# Nanobody mutants against a Woeseia LacI family regulator

The surface this nanobody covers is made of several short helical stretches and the loops between them. It belongs to a LacI family DNA-binding transcriptional regulator from Woeseia sp., and the sequence used may be just one domain of that protein.

Target sequence: MISNSPTSDATLSDVAERAGVSIKTASRVVNNEEHVRPTTRAQVLAAVVALNYRPNEYARYLASRRSSHRP

Starting nanobody (VHH): QVQLQESGGGLVQAGGSLRLSCAASGGDFAGMNGAWFRQAPGKAREFAAGINPFGDITDYEDSVKGRFTISRDNAKNTMYLQMNSLKPEDTAVYYCAANYNLNNFGFSSESSYDYWGKGTQVTVSS

Predicted complex (target, then binder):
């Protein structure tokens, strides 16, 4: 789900460019994957906050708290 | 390395208010989840409040909900806990904590936090 707020204008590519990393590295950080150096993680997350990047955070949060599968 | 330092603790009358600050140095606080934990005398340390990196998703322990407000100012590299309507049972050492987990909306897990302050004493007299 893409937010209807200004945050939907920032892309992962924009985050990667601002942070000075590859799109793959930015993706790993955004998805909380391991094996990223702490300094790299900090750089990417600072870019995420600066750009207000929030592509599916709310939807993922709600889905993780509510199961909507058939029993 | 990120270092966290609490301030603003002290002695306050029941019903009063106090604002705690958690300042980060030696690195970025921006991009981290933040939390406040507290430890009353003779009790285990417990979650009080948590906040995401953007400052718009928060969570509170039931006993403080409606009285405490967590906030952050990323430009000042600082997180806050506004404590209103204080009660003697709020007496505790308050610790700030942080981690790098962009999508962590379950803020209460003590073991998920990598960085901790040394604590600040809050004492609420009746």
């Amino acid at each position: 789900m893409i937010s209807n707020s200004p945050t939907s204008d920032a892309t992962l590519s924009d985050v990667a460019e601002r942070a000075g990393v590859s799109i793959k590295t930015a993706s790993r950080v955004v998805n909380n994957e391991e094996h990223v150096r702490p300094t790299t993680r900090a750089q990417v997350l600072a870019a995420v906050v600066a750009l207000n990047y929030r592509p599916n955070e709310y939807a993922r949060y709600l889905a993780s708290r509510r199961s909507s599968h058939r029993p | 390395q990120v270092q966290l330092q609490e301030s603003g603790g002290g002695l306050v009358q029941a019903g009063g208010s106090l604002r705690l600050s958690c300042a980060a140095s030696g690195g970025d606080f921006a991009g981290m989840n933040g939390a406040w934990f507290r430890q009353a005398p003779g009790k285990a340390r417990e979650f009080a409040a948590g906040i995401n990196p953007f400052g718009d998703i928060t969570d509170y322990e039931d006993s403080v909900k409606g009285r405490f407000t967590i906030s952050r100012d990323n430009a000042k590299n600082t997180m806050y806990l506004q404590m209103n309507s204080l009660k003697p049972e709020d007496t505790a050492v308050y610790y700030c904590a942080a981690n790098y987990n962009l999508n962590n909306f379950g803020f209460s897990s003590e073991s998920s936090y990598d960085y901790w302050g040394k604590g600040t004493q809050v004492t609420v007299s009746s």

All structures and binding outcomes here are computational estimates, and none has been measured. Each mutant is built from and compared with the template, meaning the best design up to that point. Residues are numbered sequentially along each chain, not by an antibody scheme.

## 1. Asn103 to Met

Carrying Asn103 to Met in CDR3, the nanobody is predicted to be a stronger binder than the starting design. The start has no reliable placement on the target, whereas the mutant settles with Met103 against target Val30, Pro55, Glu57 and Tyr58. A flexible, nonpolar side chain probably suits these rings and aliphatic carbons better than a short amide does. This mutant becomes the template.

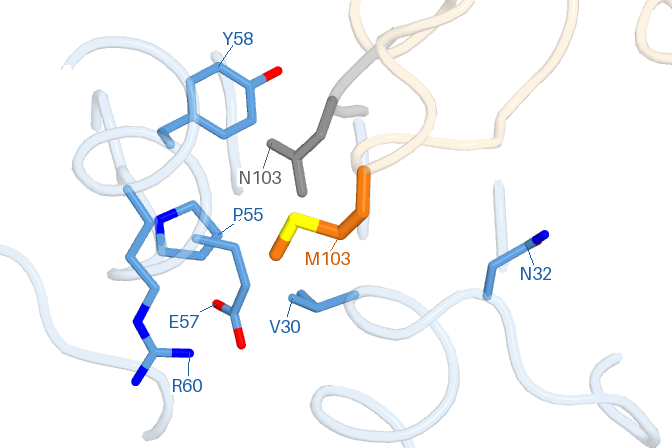
Asn103 to Met near target Val30, Pro55, Glu57 and Tyr58, with the old side chain in gray, the new one in orange and target residues in blue. These views use one predicted model apiece and draw its polar contacts as dashes; a bond that most other predictions lack is treated as absent in the text.

## 2. Phe54 to Ile

In the Phe54 to Ile variant, the modelled hold on the target is much weaker. In the template, this CDR2 ring lies against target Val48, Val49, Asn52, Arg54 and Tyr58; with Ile, the complex can no longer be modelled with confidence. Ile is also hydrophobic, so the size and flat shape of the ring seem to matter. Phe54 stays.

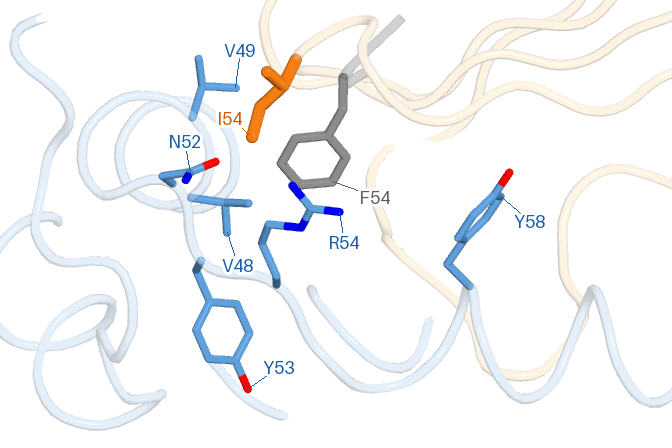
Phe54 to Ile among target Val48, Val49, Asn52, Arg54 and Tyr58.

## 3. Met103 to Gln and Phe105 to Tyr

Computationally, the binder carrying both Met103 to Gln and Phe105 to Tyr compares unfavorably with the template. Met103 covers the patch around target Pro55, and its CDR3 neighbor Phe105 rests on target Tyr58 and Tyr61. The double mutant has no dependable binding pose. Both mutations add polar groups, which may be costly to bury here, but their effects cannot be separated. Neither is kept.

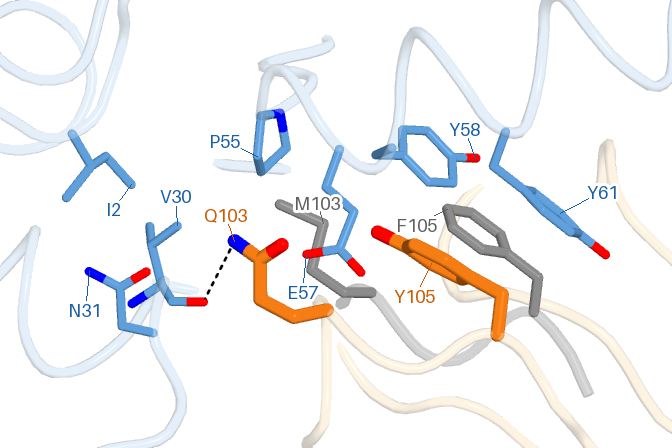
Met103 to Gln and Phe105 to Tyr beside target Val30, Pro55, Glu57, Tyr58 and Tyr61.

## 4. Gly31 to Arg

With Gly31 to Arg in CDR1, the nanobody is expected to be a far weaker binder than the template. Gly31 just grazes target Leu45 and Val49, and the Arg mutant's position on the target is uncertain. There is probably little room for a long, charged side chain against this helix, and the loop may also need glycine's flexibility. Gly31 is retained.

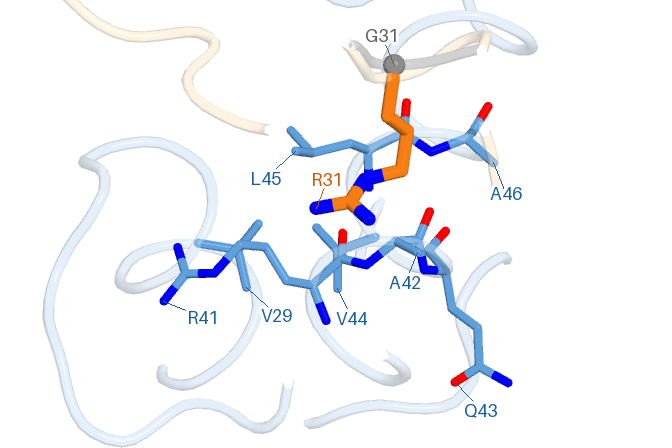
Gly31 to Arg, laid onto the template's pose, near target Arg41, Ala42, Leu45 and Ala46.

## 5. Asn52 to Leu

In the variant with binder Asn52 to Leu, the predicted hold is much weaker. This CDR2 residue makes only glancing contact with target Tyr58, yet the Leu mutant fails to dock convincingly. So light a contact does not explain the loss, though the amide may help shape the loop or suit the nearby tyrosine hydroxyl. The template keeps Asn.

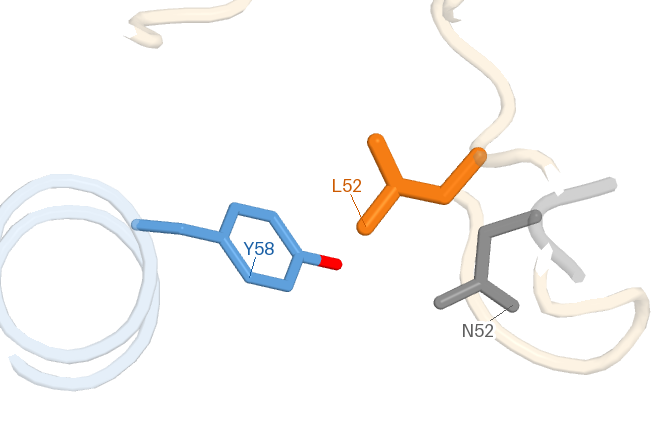
Binder Asn52 to Leu next to target Tyr58.

## 6. Asn101 to Ser

The binder carrying Asn101 to Ser in CDR3 compares unfavorably with the template in the computation. Asn101 lies against target Asn32 and hydrogen-bonds to it, while the shorter Ser hardly reaches it.

Neighboring contacts shift too. The backbone hydrogen bond of binder Leu102 moves from target Tyr58 to Asn32, and binder Asn52 bonds to Tyr58 instead. Leu102 also leaves target Leu45, and Met103 leaves target Val30. The longer amide appears to be the better partner for Asn32, and it stays.

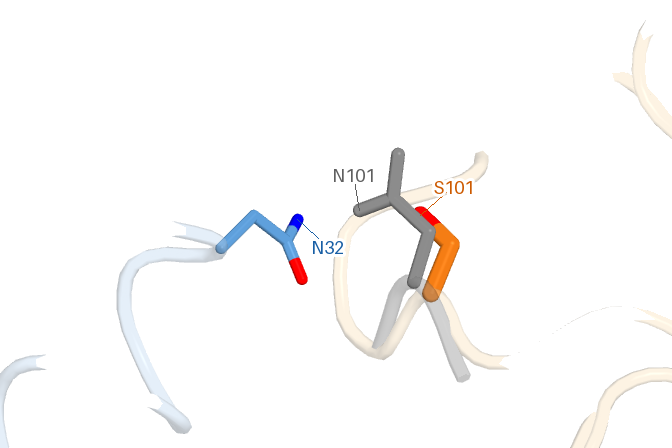
Asn101 to Ser beside target Asn32.

## 7. Asp56 to Glu

Carrying Asp56 to Glu in CDR2, the nanobody is a weaker predicted binder than the template. Asp56 forms a salt bridge with target Arg54, whereas the Glu mutant has no well-defined pose. Since the charge is the same, the extra methylene may misplace the carboxylate or leave it too mobile. The mutation is dropped.

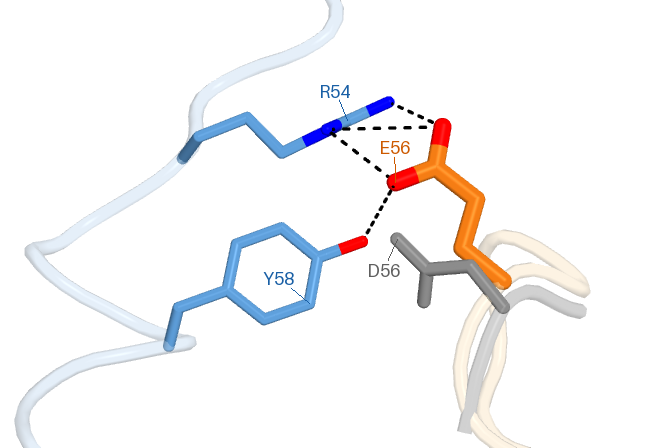
Asp56 to Glu near target Arg54 and Tyr58.

## 8. Phe54 to Thr

In the Phe54 to Thr variant, the computed hold is far weaker. The ring's contacts, running from target Val48 and Val49 across to Tyr58, give way to an unreliable pose. Thr and Ile differ in polarity, but both are beta-branched and smaller than Phe, which suggests that the site needs a broad aromatic face. Phe54 again stays.

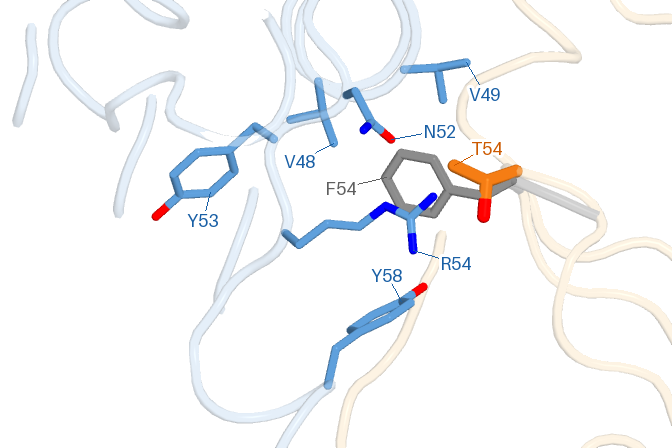
Phe54 to Thr, laid onto the template's pose, among target Val48, Val49, Asn52, Arg54 and Tyr58.

## 9. Leu102 to Ala

Computationally, the binder with Leu102 to Ala in CDR3 binds less well than the template. Leu102 nestles among target Val30, Leu45, Val48, Pro55 and Tyr58, and its backbone hydrogen-bonds to Tyr58. Ala keeps only the Leu45 contact, and its backbone bonds to target Asn32 instead. Binder Phe54 also loses touch with Tyr58. A methyl group probably leaves this hydrophobic hollow underfilled, and Leu102 is retained.

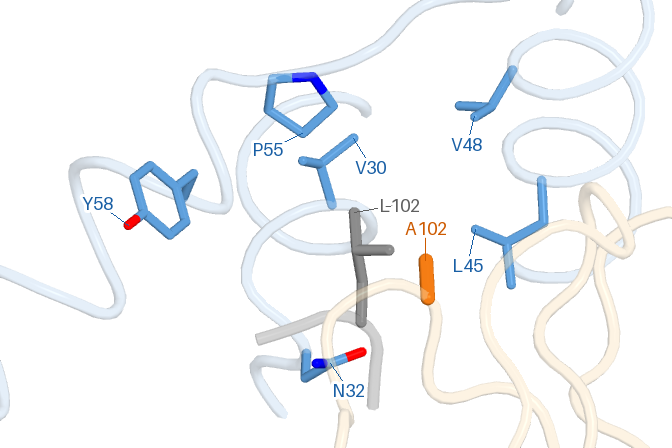
Leu102 to Ala among target Val30, Asn32, Leu45, Val48, Pro55 and Tyr58.

## 10. Pro53 to Ala

With Pro53 to Ala in CDR2, predicted binding is about the same as the template's. Pro53 brushes target Val49 and Tyr58, and Ala brushes only Val49. Binder Asn52 and Asp56 gain hydrogen bonds to Tyr58, while the Leu102 backbone loses its own and Met103 parts from target Val30. These changes may offset one another, and proline's rigidity seems dispensable. The template is unchanged.

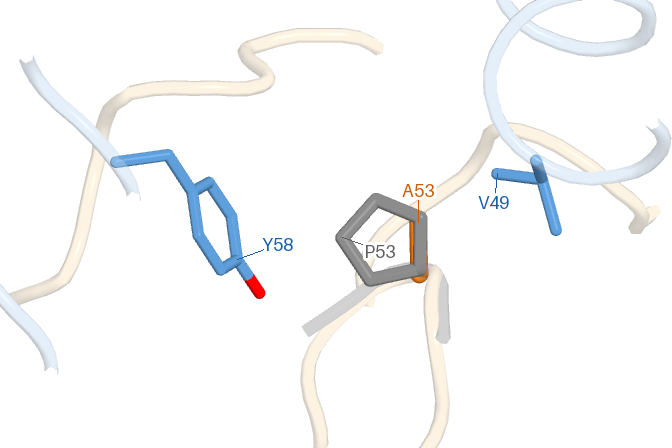
Pro53 to Ala near target Val49 and Tyr58.

## 11. Pro53 to Leu

In the Pro53 to Leu variant, the modelled hold is much stronger. Where Pro only skims the surface, Leu sits firmly against target Leu45 and Val49. Binder Asn52 gains a hydrogen bond to target Tyr58. Meanwhile Leu102 gives up its Leu45 contact and its backbone bond to Tyr58, and Met103 loses target Val30.

The Ala mutant shows much of the same rearrangement without benefit, so the gain probably comes from Leu reaching the hydrophobic helix face. This mutant becomes the template.

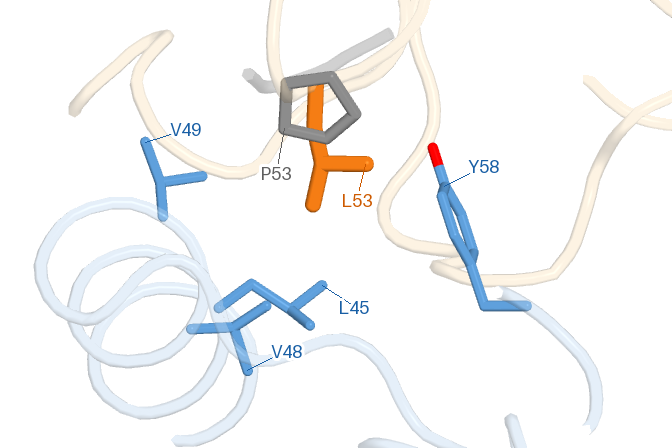
Pro53 to Leu beside target Leu45, Val48, Val49 and Tyr58.

## 12. Phe29 to Leu

The binder carrying Phe29 to Leu in CDR1 is computed to bind less favorably than the template. Neither residue makes lasting contact with the target, so the interface offers no direct explanation. A Phe here often tucks into the nanobody's own core and may support the loop. Phe29 is kept.

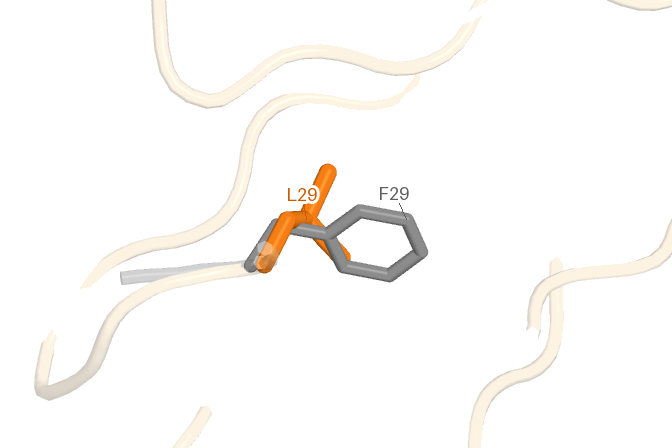
Phe29 to Leu, with no target residue close enough to be drawn.

## 13. Ser109 to Pro

Carrying Ser109 to Pro in CDR3, the nanobody is expected to bind much as the template does. The position makes no consistent contact with the target before or after, and the loop apparently tolerates a stiffer backbone here. The mutation is not carried forward.

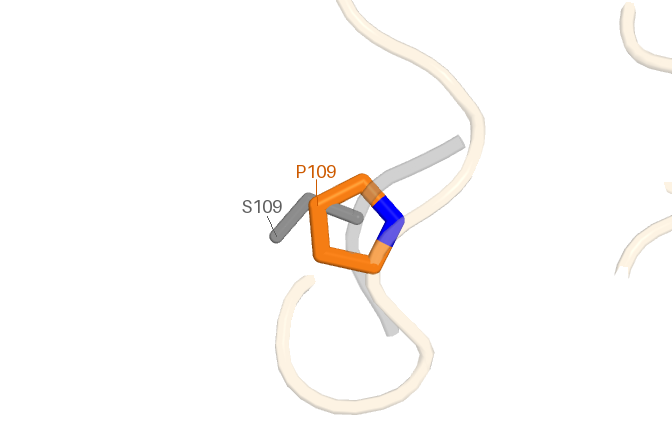
Ser109 to Pro, with no target residue within drawing range.

## 14. Leu53 to Gln

In the Leu53 to Gln variant, the predicted hold is far weaker. Leu53 covers target Leu45 and Val49, while the Gln mutant cannot be placed with confidence. Gln is similar in size but polar, and those target side chains offer its amide no partner. Together with the Pro and Ala results, this suggests that small residues are tolerated here but added bulk needs to be nonpolar. Leu53 stays.

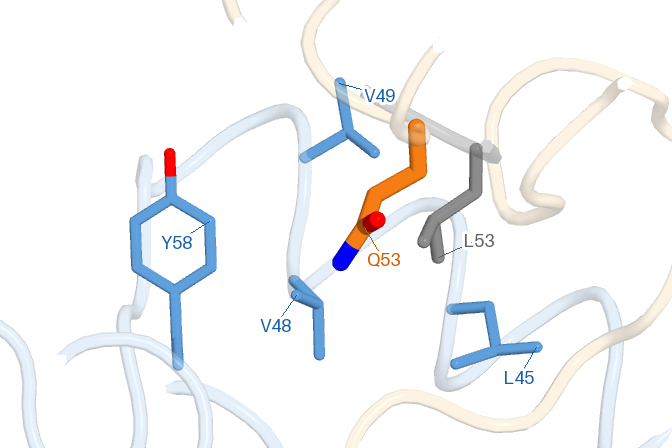
Leu53 to Gln beside target Leu45, Val48, Val49 and Tyr58.

## 15. Asn99 to Val

Computationally, the binder carrying Asn99 to Val compares favorably with the template. This residue at the base of CDR3 has no persistent target contact in either form, so contacts do not account for the gain. Val might steady the loop through its preference for an extended backbone. This mutant becomes the template.

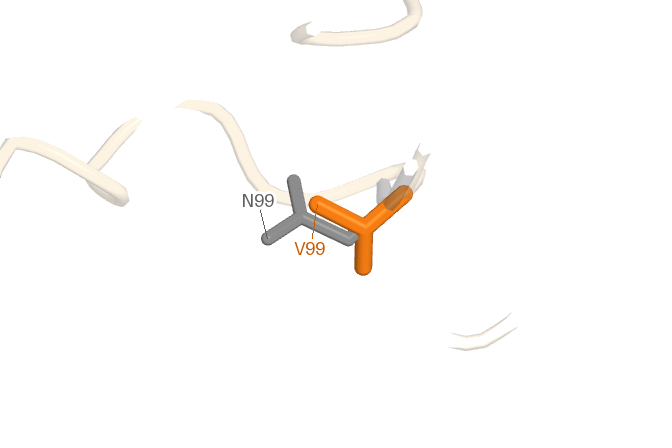
Asn99 to Val, with no target residue near enough to show.

## 16. Asp28 to Thr

With Asp28 to Thr in CDR1, the nanobody is predicted to be about as strong a binder as the template. Asp28 has no regular partner on the target, and Thr makes only a faint contact with target Ala42. Neither that touch nor the lost charge seems to count for much at this edge of the interface. The template keeps Asp28.

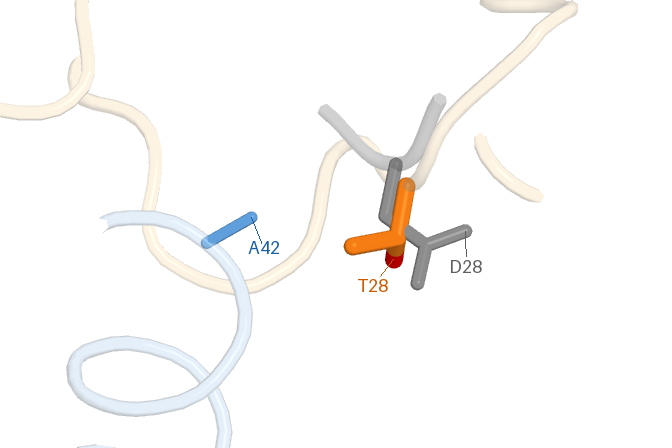
Asp28 to Thr near target Ala42.

## 17. Ala30 to Val and Asn104 to Leu

In the variant with Ala30 to Val in CDR1 and Asn104 to Leu in CDR3, the computed hold is stronger. Binder Val30 rests against target Ala46, where Ala30 has no lasting contact, while position 104 stays out of regular contact in both forms. Binder Ile57 gains target Arg65, but Leu53 loses target Leu45 and Met103 loses target Tyr58.

The added nonpolar contact on the helix may help, as may an indirect effect of Leu104 on its loop, but neither mutation is tested alone. Both are kept.

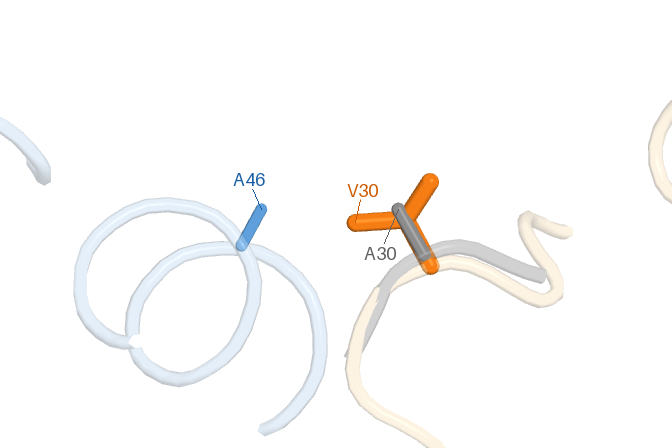
Binder Ala30 to Val next to target Ala46.

## The final design

The mutant from trial 17 is the best overall, with a confidently modelled interface and far stronger predicted binding than the start. It carries Ala30 to Val, Pro53 to Leu, Asn99 to Val, Asn103 to Met and Asn104 to Leu.

Final sequence: QVQLQESGGGLVQAGGSLRLSCAASGGDFVGMNGAWFRQAPGKAREFAAGINLFGDITDYEDSVKGRFTISRDNAKNTMYLQMNSLKPEDTAVYYCAAVYNLMLFGFSSESSYDYWGKGTQVTVSS

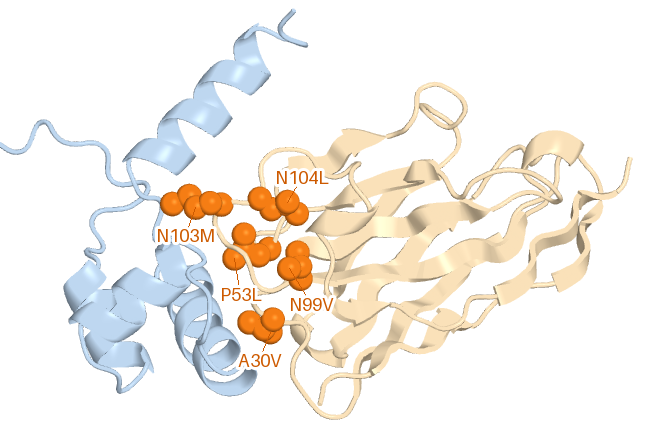
The whole final complex, with the target in pale blue, the binder in pale orange and the side chains that differ from the start as orange spheres.

## What this target wants from a binder

The predictions favor well-fitted nonpolar side chains from CDR2 and CDR3. In CDR2, that means an aliphatic Leu53 on target Val49 and an aromatic Phe54 spanning target Val48, Val49, Asn52, Arg54 and Tyr58. In CDR3, it means a full-sized Leu102 among target Val30, Val48, Pro55 and Tyr58, a flexible Met103 beside it, and Phe105 against target Glu57, Tyr58 and Tyr61.

The favored polar residues are short and specific: binder Asn52 hydrogen-bonding to target Tyr58, Asp56 pairing with target Arg54, and Asn101 against target Asn32. Other contacts are not tested individually. Binder Tyr100 covers target Arg41, Ala42 and Leu45, binder Val30 meets target Ala46, Ile57 lies on target Tyr61, Leu62 and Arg65, and the Thr58 backbone bonds to Arg65. Away from the target, the models prefer Phe29 and Val99.

The predictions argue against shrinking binder positions 54, 101 or 102, lengthening the acid at 56, or replacing the amide at 52 with Leu. They also disfavor a bulky charged residue at 31, a polar amide at 53, and adding polar groups at 103 and 105 together.